The surface that this nanobody covered on coenzyme PQQ synthesis protein D (PqqD) from Eubacteriales consisted of β-strands, their connecting loops and parts of neighbouring helices. It offered aromatic and aliphatic side chains interspersed with charged ones. Every structure and binding outcome described here was predicted by computation, and none was measured.

The target sequence was: MDMKESVKLKKQLNVTDLSGEKVMIDFESGKYFMIKGAGNDIWDLIQEEITVEDIINRLLGEYDVSREECTASVQEFLGKLKELDFI

The starting nanobody, numbered sequentially along its chain, was: QLQLQESGPGLVKPSETLSLTCTVSGGSISTGNVYWGWIRQPPGKGLEWIGHIDYGGSAKYNPSLENRVTISVDTSKNQFSLKLSSVTAADTAVYYCARLEDLTEDPAEGDVRGQGTLVTVSS

Here is the predicted structure of the unmutated complex.
């Protein structure tokens, strides 16, 4: 995804928060998912419109990783969300 | 093809323990990066996640139920189970077992759930 592209969660899911993990139920498809680690932070950030670059900058402020590693992880996670039509 | 099937009593008395078993066929419960879970839907309400377990026996539960719920796995029988103690009428629901994917890891196969079984809590 383009670094300046904005993303926002566009689908309502049934979400249970477990203090740093989330269990989600997509009622329409019947699929069930768990989100752990930094994926939780990304999920919280995309509740409002935000750019890919701003997601990366926020995570770099919280995690001890290189920008290259963070960018790859964010792009991979957002790619999964786009494949599922969540963004 | 992987299939999950719920089994157990459809009627449970108040204050007793609801007990269900999920049998996994067409695949192995001993699969990494997935979780084996229980979900319920009370009549006219949305889905509620109860809890899940990995094949090594590490379980997590919905905080609203955690003091009453136990999930166990039996890899030798390719099964996992739910026990919910001290039930009331509020625990009447359709109960589903399911395989949960971890979105932060690569999933093994597509998501799977059972057909669901109605458990009624009644005197």
């Amino acid at each position: 995804m383009d670094m300046k592209e904005s993303v926002k969660l566009k689908k309502q899911l049934n979400v249970t928060d477990l203090s740093g993990e989330k269990v989600m139920i997509d009622f329409e498809s019947g699929k069930y998912f768990m989100i752990k680690g930094a994926g939780n932070d990304i999920w919280d950030l995309i509740q409002e419109e935000i750019t890919v670059e701003d997601i990366i900058n926020r995570l770099l402020g919280e995690y001890d990783v290189s920008r290259e590693e963070c960018t790859a992880s964010v792009q991979e996670f957002l790619g999964k969300l786009k494949e599922l039509d969540f963004i | 093809q992987l299939q999950l099937q719920e089994s157990g009593p459809g009627l449970v008395k108040p204050s007793e323990t609801l007990s269900l078993t999920c049998t996994v066929s067409g695949g192995s419960i001993s699969t990494g990066n997935v979780y084996w879970g229980w979900i319920r839907q009370p009549p006219g309400k949305g889905l509620e996640w109860i809890g899940h377990i990995d094949y090594g026996g590490s379980a997590k539960y919905n905080p609203s139920l955690e003091n009453r719920v136990t999930i166990s796995v039996d890899t030798s029988k390719n099964q996992f189970s739910l026990k919910l103690s001290s039930v009331t009428a509020a625990d009447t629901a359709v109960y589903y077992c399911a395989r949960l994917e971890d979105l932060t890891e690569d999933p093994a196969e597509g998501d799977v759930r059972g057909q669901g079984t109605l458990v009624t809590v009644s005197s």

At the start, the binder's framework residues Leu47, Trp49 and Pro63 covered a largely nonpolar target patch formed by Thr16, Leu18, Val23, Ile25 and Phe27. Binder Ile39, Ala98, Leu100 and Arg113 surrounded target Tyr32, and Lys60 in CDR2 formed a salt bridge with target Glu21. CDR3 made backbone hydrogen bonds to target Tyr32 and Met34. Each variant was made from, and compared with, the best design so far, called the reference.

The mutation E105P in CDR3 was predicted to diminish binding. Glu105 had only grazed target Lys80, and the variant could not be placed reliably on the target. Proline restricts the backbone and lacks an amide hydrogen, so it may have disfavoured the loop shape of this reference, although no contact established that.

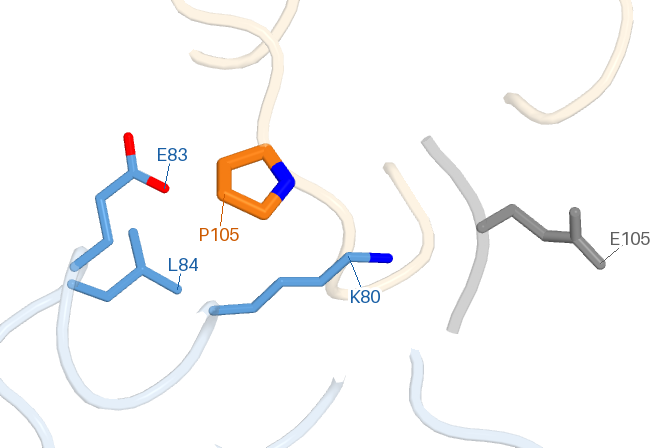
E105P is overlaid on the earlier pose near target Lys80, Glu83 and Leu84, with the old side chain in gray, the new one in orange and target residues in blue. Throughout, dashed lines are the polar contacts of just the one model drawn; the text counts only contacts that most of the models share.

A98W was expected to leave affinity about the same. At the base of CDR3, Ala98 had touched target Tyr32. Tryptophan also reached target Ile25, Phe27 and Gly30 and hydrogen-bonded to the Gly30 backbone. Binder Trp49 gained contact with Tyr32 while binder Arg113 lost it. The site accommodated a large ring without any evident benefit.

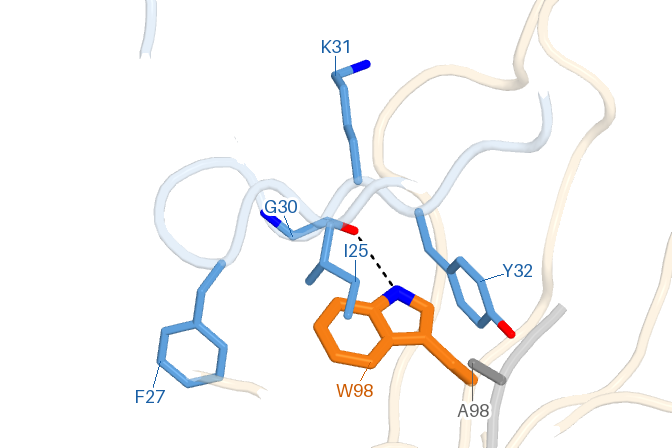
A98W is shown with target Ile25, Phe27, Gly30 and Tyr32.

For L103E, little change in binding was predicted. Leu103 in CDR3 had rested against target Phe33, Ile35 and Leu84, whereas glutamate merely brushed target Met34 and Lys80. The backbone hydrogen bonds from binder positions 101 and 103 also disappeared. These losses did not explain the neutral result, though they suggested that this loop arrangement contributed little.

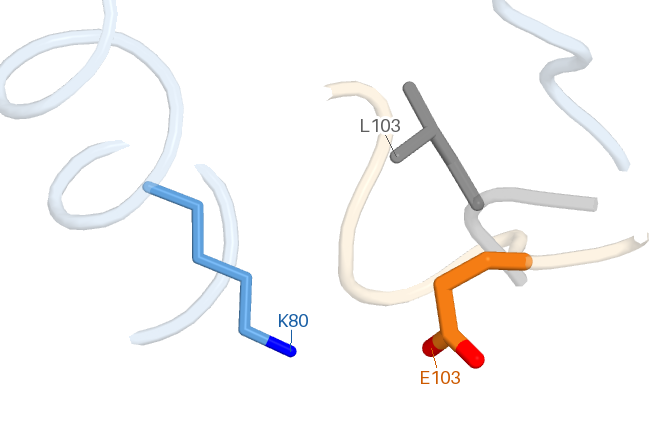
L103E appears beside target Lys80, with the old binder laid onto the new pose.

A98G was also expected to have little effect on affinity. Glycine removed the methyl group that had met target Tyr32, and no dependable pose emerged. With glycine, alanine and tryptophan faring alike, side-chain size at binder position 98 appeared to matter little.

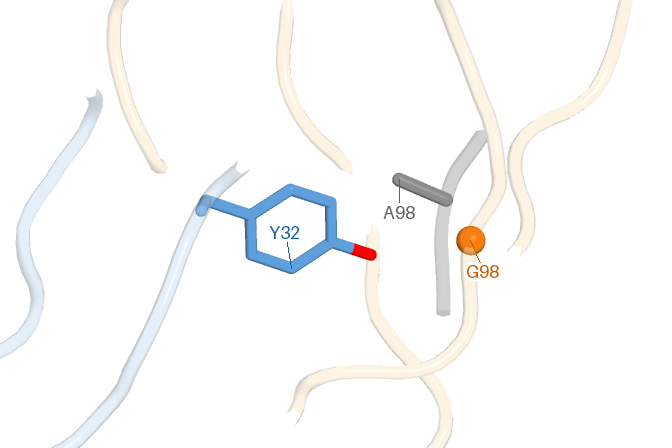
A98G is shown next to target Tyr32.

The CDR3 variant E101L+D102E+T104R left predicted binding roughly unchanged. In the reference, Glu101 bonded to the target through its backbone, Asp102 paired with target Lys36, and Thr104 lay against target Ile35 and Lys36. Glutamate preserved the negative charge at 102, but the pose was too uncertain to tell whether the salt bridge survived.

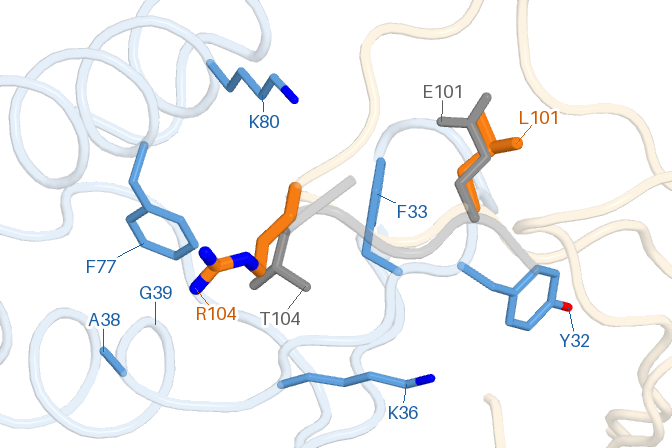
T104R and E101L are shown with target residues including Tyr32, Phe33, Lys36 and Phe77.

D102W+L103I+E109R was expected to reduce affinity. It removed the CDR3 carboxylate that paired with target Lys36, reshaped the nonpolar side chain at 103, and reversed the charge at 109, which had no stable partner. The new contacts could not be assigned, and no single mutation could be blamed.

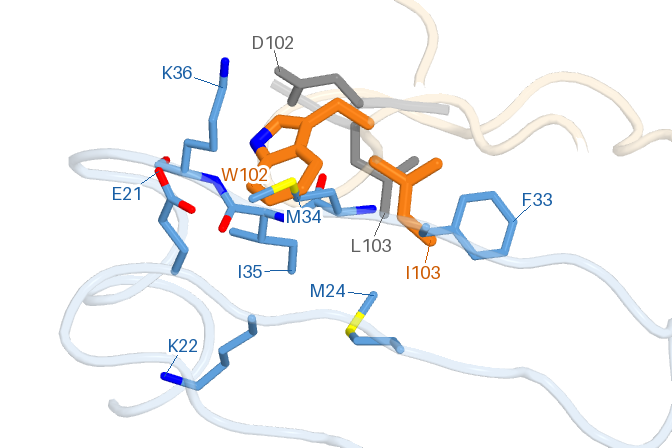
L103I and D102W are overlaid on the earlier pose near target Phe33, Met34, Ile35 and Lys36.

With L100D+T104G+E105Y, binding was predicted to diminish. Binder Leu100 had leaned on target Tyr32, and binder Thr104 on target Ile35 and Lys36. Burying a carboxylate against an aromatic ring is usually costly, and glycine can loosen a loop. Either might have contributed, but the variant gave no trustworthy pose to check.

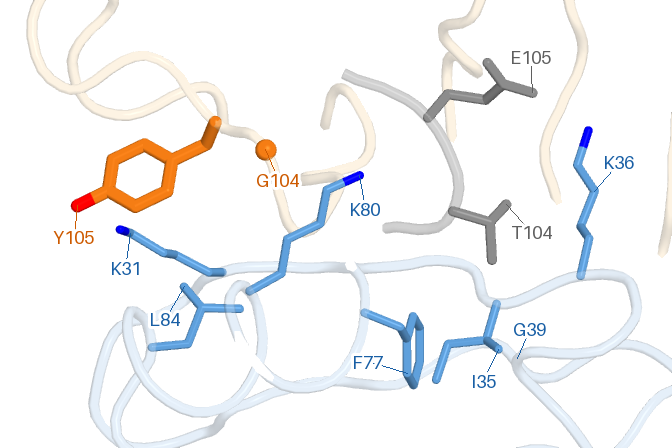
T104G and E105Y are overlaid on the earlier pose near target Ile35, Lys36, Phe77 and Lys80.

Y35E+H52Y+D106E, spanning all three CDRs, made no appreciable difference to expected affinity. Binder Tyr35 and His52 had both contacted target Met34, with Tyr35 also hydrogen-bonding to target Lys36, while binder Asp106 only skimmed target Lys80. A glutamate at 35 could in principle pair with Lys36, but the variant's placement remained unresolved.

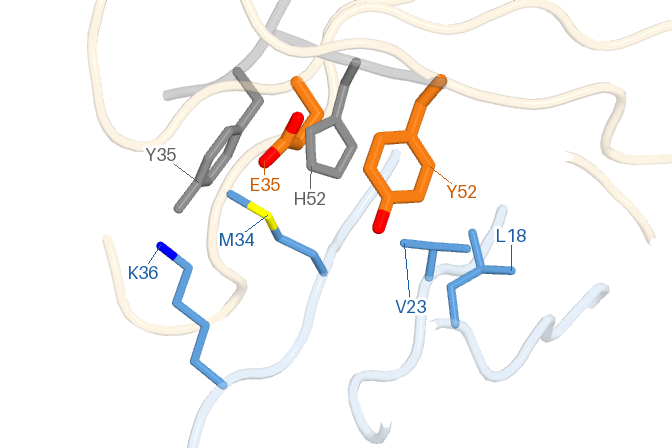
H52Y and Y35E are shown with target Leu18, Val23, Met34 and Lys36.

L103I+T104S+E105D was predicted neither to boost nor to diminish binding. Ile103 kept the leucine's contacts and extended them to target Phe77, Leu81 and Phe86. Ser104 gave up the threonine's packing against target Ile35 and Lys36, and Asp105 stayed at the margin. Gains and losses may have offset each other.

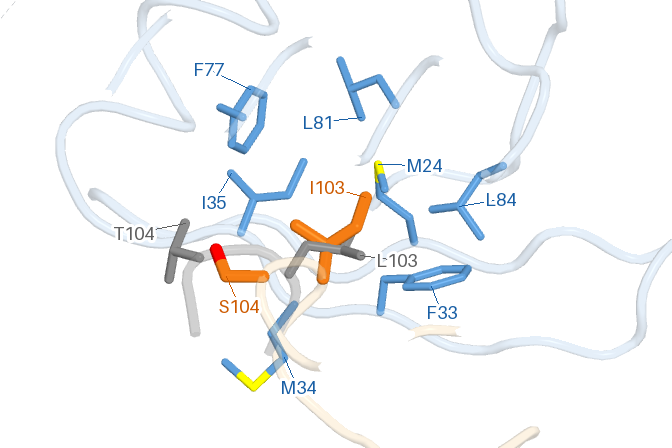
L103I and T104S are shown with target residues including Phe33, Ile35, Phe77, Leu81 and Leu84.

On its own, E101L was expected to keep affinity near that of the reference. Leucine added side-chain contact with target Phe33 and retained the backbone hydrogen bond to target Met34, but not the one to Tyr32. This looked like an even exchange of strand pairing for nonpolar packing.

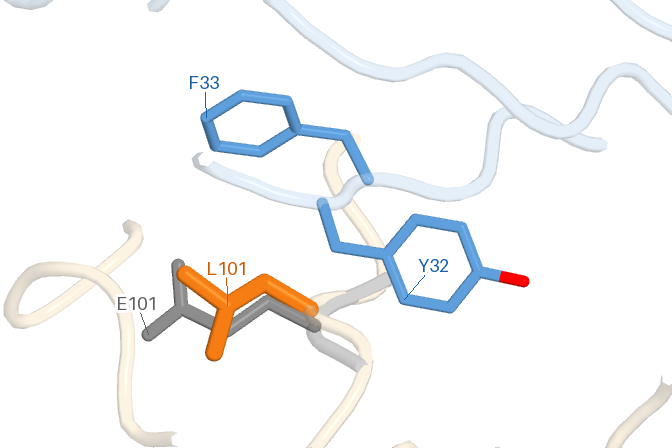
E101L appears alongside target Tyr32 and Phe33.

D111F, near the end of CDR3, had little predicted effect on binding. Aspartate had lain against target Lys31, whereas phenylalanine met target Ser29 and Gly30. Such small residues offer an aromatic ring little nonpolar surface, which may explain the absence of a gain.

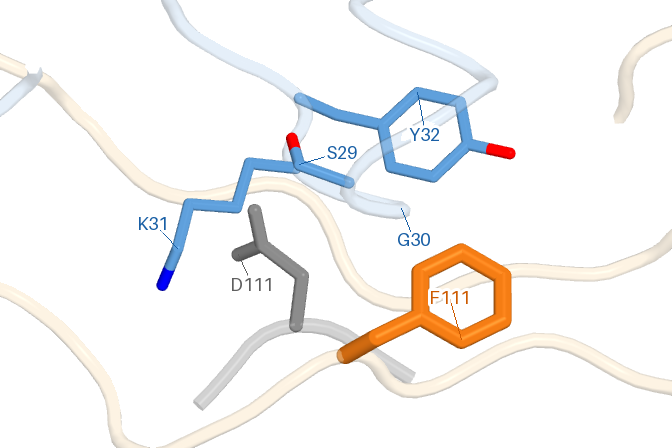
D111F is shown near target Ser29, Gly30, Lys31 and Tyr32, with the old binder laid onto the new pose.

After D106T, expected affinity was essentially the same. Both side chains made only glancing contact with target Lys80, so the charge at this CDR3 position seemed unimportant in this pose. The starting design remained the reference.

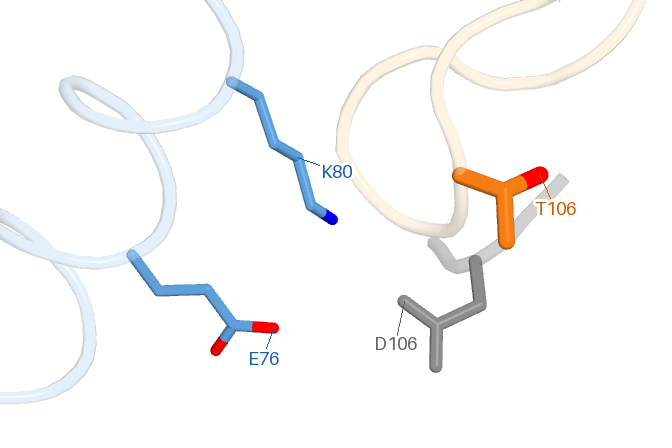
D106T is shown with target Glu76 and Lys80.

Y35F+T104I+D111R was predicted to diminish binding. Phenylalanine lacked the hydroxyl with which binder Tyr35 could bond to target Lys36, isoleucine enlarged position 104, and arginine brought positive charge to a position that had touched target Lys31. Charge repulsion was one possible cause, but without a reliable pose the explanation stayed open.

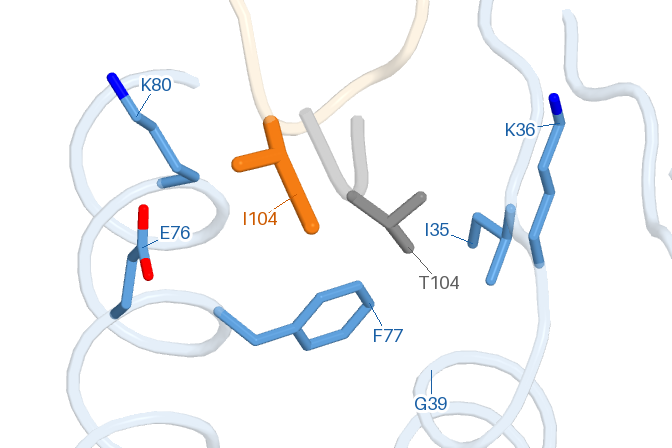
T104I is shown with target residues including Ile35, Lys36, Phe77 and Lys80.

P107L was expected to enhance affinity greatly, and this variant became the reference. Pro107 in CDR3 had made no lasting contact, whereas leucine settled against Phe77 and Lys80 on a target helix. The pose shifted as well. Binder Glu101 lost its backbone bonds to target Tyr32 and Met34, and binder Leu103 left target Phe33. In the new arrangement, binder Ala108 paired with the Met34 backbone, binder Thr104 lay against target Glu76 and Lys80, and binder Trp49 and His52 both hydrogen-bonded to Tyr32. Replacing proline probably freed the loop to rearrange while supplying a nonpolar anchor suited to the phenylalanine ring and the lysine's aliphatic stem.

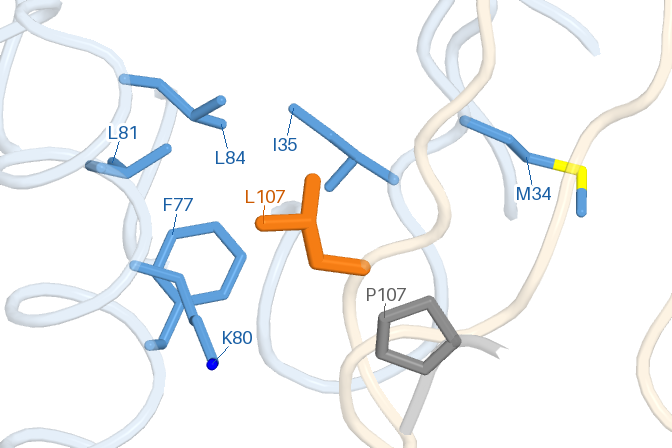
P107L is shown near target Ile35, Phe77, Lys80 and Leu81, with the old binder laid onto the new pose.

Against this reference, T104V+L107I+A108S was predicted to diminish binding sharply. Val104 kept the threonine's partners, Ile107 additionally reached target Ile35 and Leu81, and Ser108 added a hydrogen bond to target Lys36. Binder Asp106 switched its hydrogen bond from the backbone of target Ala38 to that of Gly39, and binder Ile39 lost target Ile25. These contacts did not account for so large a decline. A β-branched residue at 107 may have strained the loop, but that mutation was not isolated.

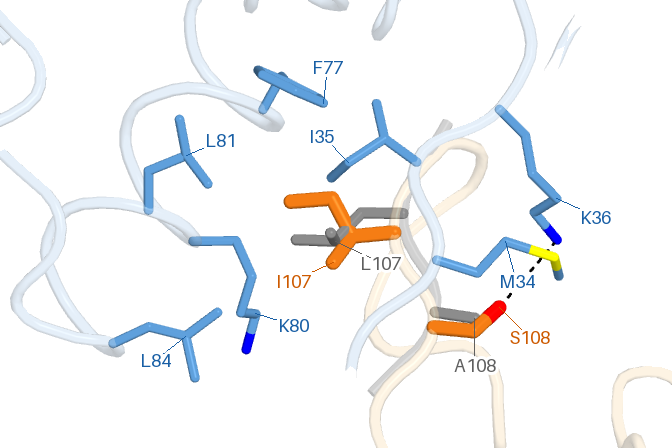
L107I and A108S are shown with target residues including Met34, Ile35, Lys36, Phe77 and Lys80.

Y35L in CDR1 was expected to reduce affinity. Tyrosine had covered target Met34 and hydrogen-bonded to target Lys36, while the shorter leucine scarcely reached Met34 and had no polar group. Other contacts also went, including the salt bridge from binder Asp111 to target Lys31. Leaving Met34 and Lys36 less well covered was a plausible cost.

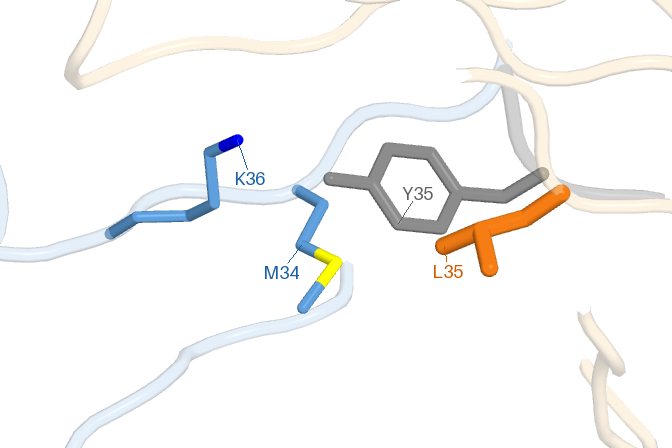
Y35L appears beside target Met34 and Lys36.

D102W was predicted to leave binding much as it was. The CDR3 salt bridge to target Lys36 gave way to an indole ring lying against target Met34 and Lys36. Binder Leu107 gained contact with target Ile35, but binder Tyr35 and Trp49 lost their hydrogen bonds to the target. Added packing apparently balanced the lost polar interactions, and the reference still carried only P107L.

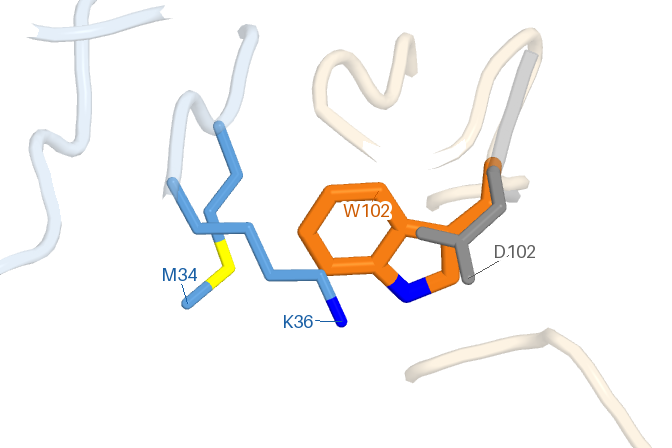
D102W is shown with target Met34 and Lys36.

Y35L+D102W+E105P was predicted to boost binding, and all three mutations were kept. Trp102 lay against target Met34 and Lys36, Leu35 only brushed Met34, and Pro105 grazed target Lys36 and Glu76. Binder Asp106 and Leu107 gained packing against target Lys36 and Ile35 respectively, while binder Leu100 lost target Phe33 and Met34. Individually, Y35L had been unfavourable, D102W neutral, and E105P unfavourable in the starting design. Tryptophan may have supplied the cover that tyrosine once gave, with leucine leaving it room, and proline may have suited the rearranged loop. No variant separated these possibilities.

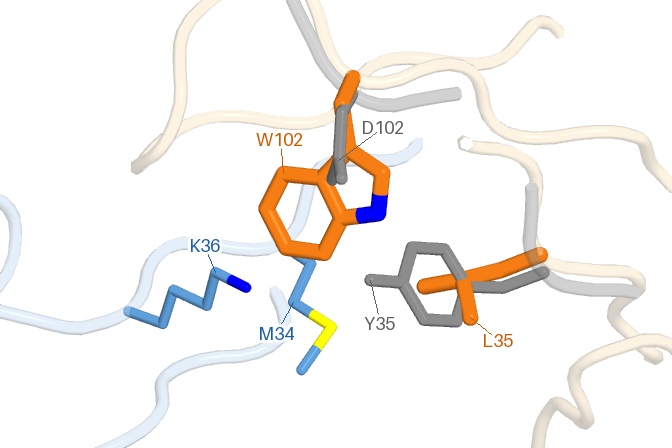
D102W and Y35L are shown together with target Met34 and Lys36.

The best design overall was therefore Y35L+D102W+E105P+P107L. These mutations were expected to enhance affinity greatly over the start, although the modelled interface carried only moderate confidence.

Its sequence was: QLQLQESGPGLVKPSETLSLTCTVSGGSISTGNVLWGWIRQPPGKGLEWIGHIDYGGSAKYNPSLENRVTISVDTSKNQFSLKLSSVTAADTAVYYCARLEWLTPDLAEGDVRGQGTLVTVSS

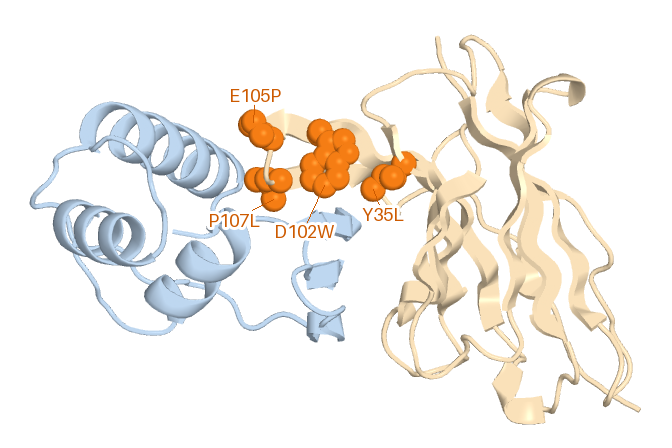
The whole final complex is shown with the target in pale blue, the binder in pale orange and the side chains that differ from the start as orange spheres.

Taken together, the predictions favoured a binder that covered the strands of PqqD while its CDR3 reached the adjacent helix. The clearest preference was for leucine at binder position 107, against target Ile35 and Phe77. Around it, binder Asp106, Ala108, Gly110 and Val112 paired their backbones with target Lys36, Met34, Tyr32 and Gly30 respectively. Target Met34 and Lys36 appeared to favour an aromatic neighbour, either binder Tyr35 or, in the best design, Trp102 accompanied by Leu35 and Pro105.

Other support came from nonpolar binder Leu47, Trp49 and Pro63 over the hydrophobic patch, and from hydrogen-bonding rings at binder positions 49 and 52 beside target Tyr32. Charges were complementary, with binder Lys60 facing target Glu21 and binder Glu109 and Asp111 facing target Lys31. These roles rested on modelled contacts, since none was tested by mutation in the final pose.

The predictions argued against shrinking binder Tyr35 to leucine alone, placing proline at 105 in the original loop, and making the seemingly conservative T104V+L107I+A108S change. Combinations that put aspartate at binder position 100, or arginine at 109 or 111, also fared poorly. Extra bulk at 98 or 111 brought no predicted gain, so added contacts seemed to count for less than a CDR3 shape that fitted the target.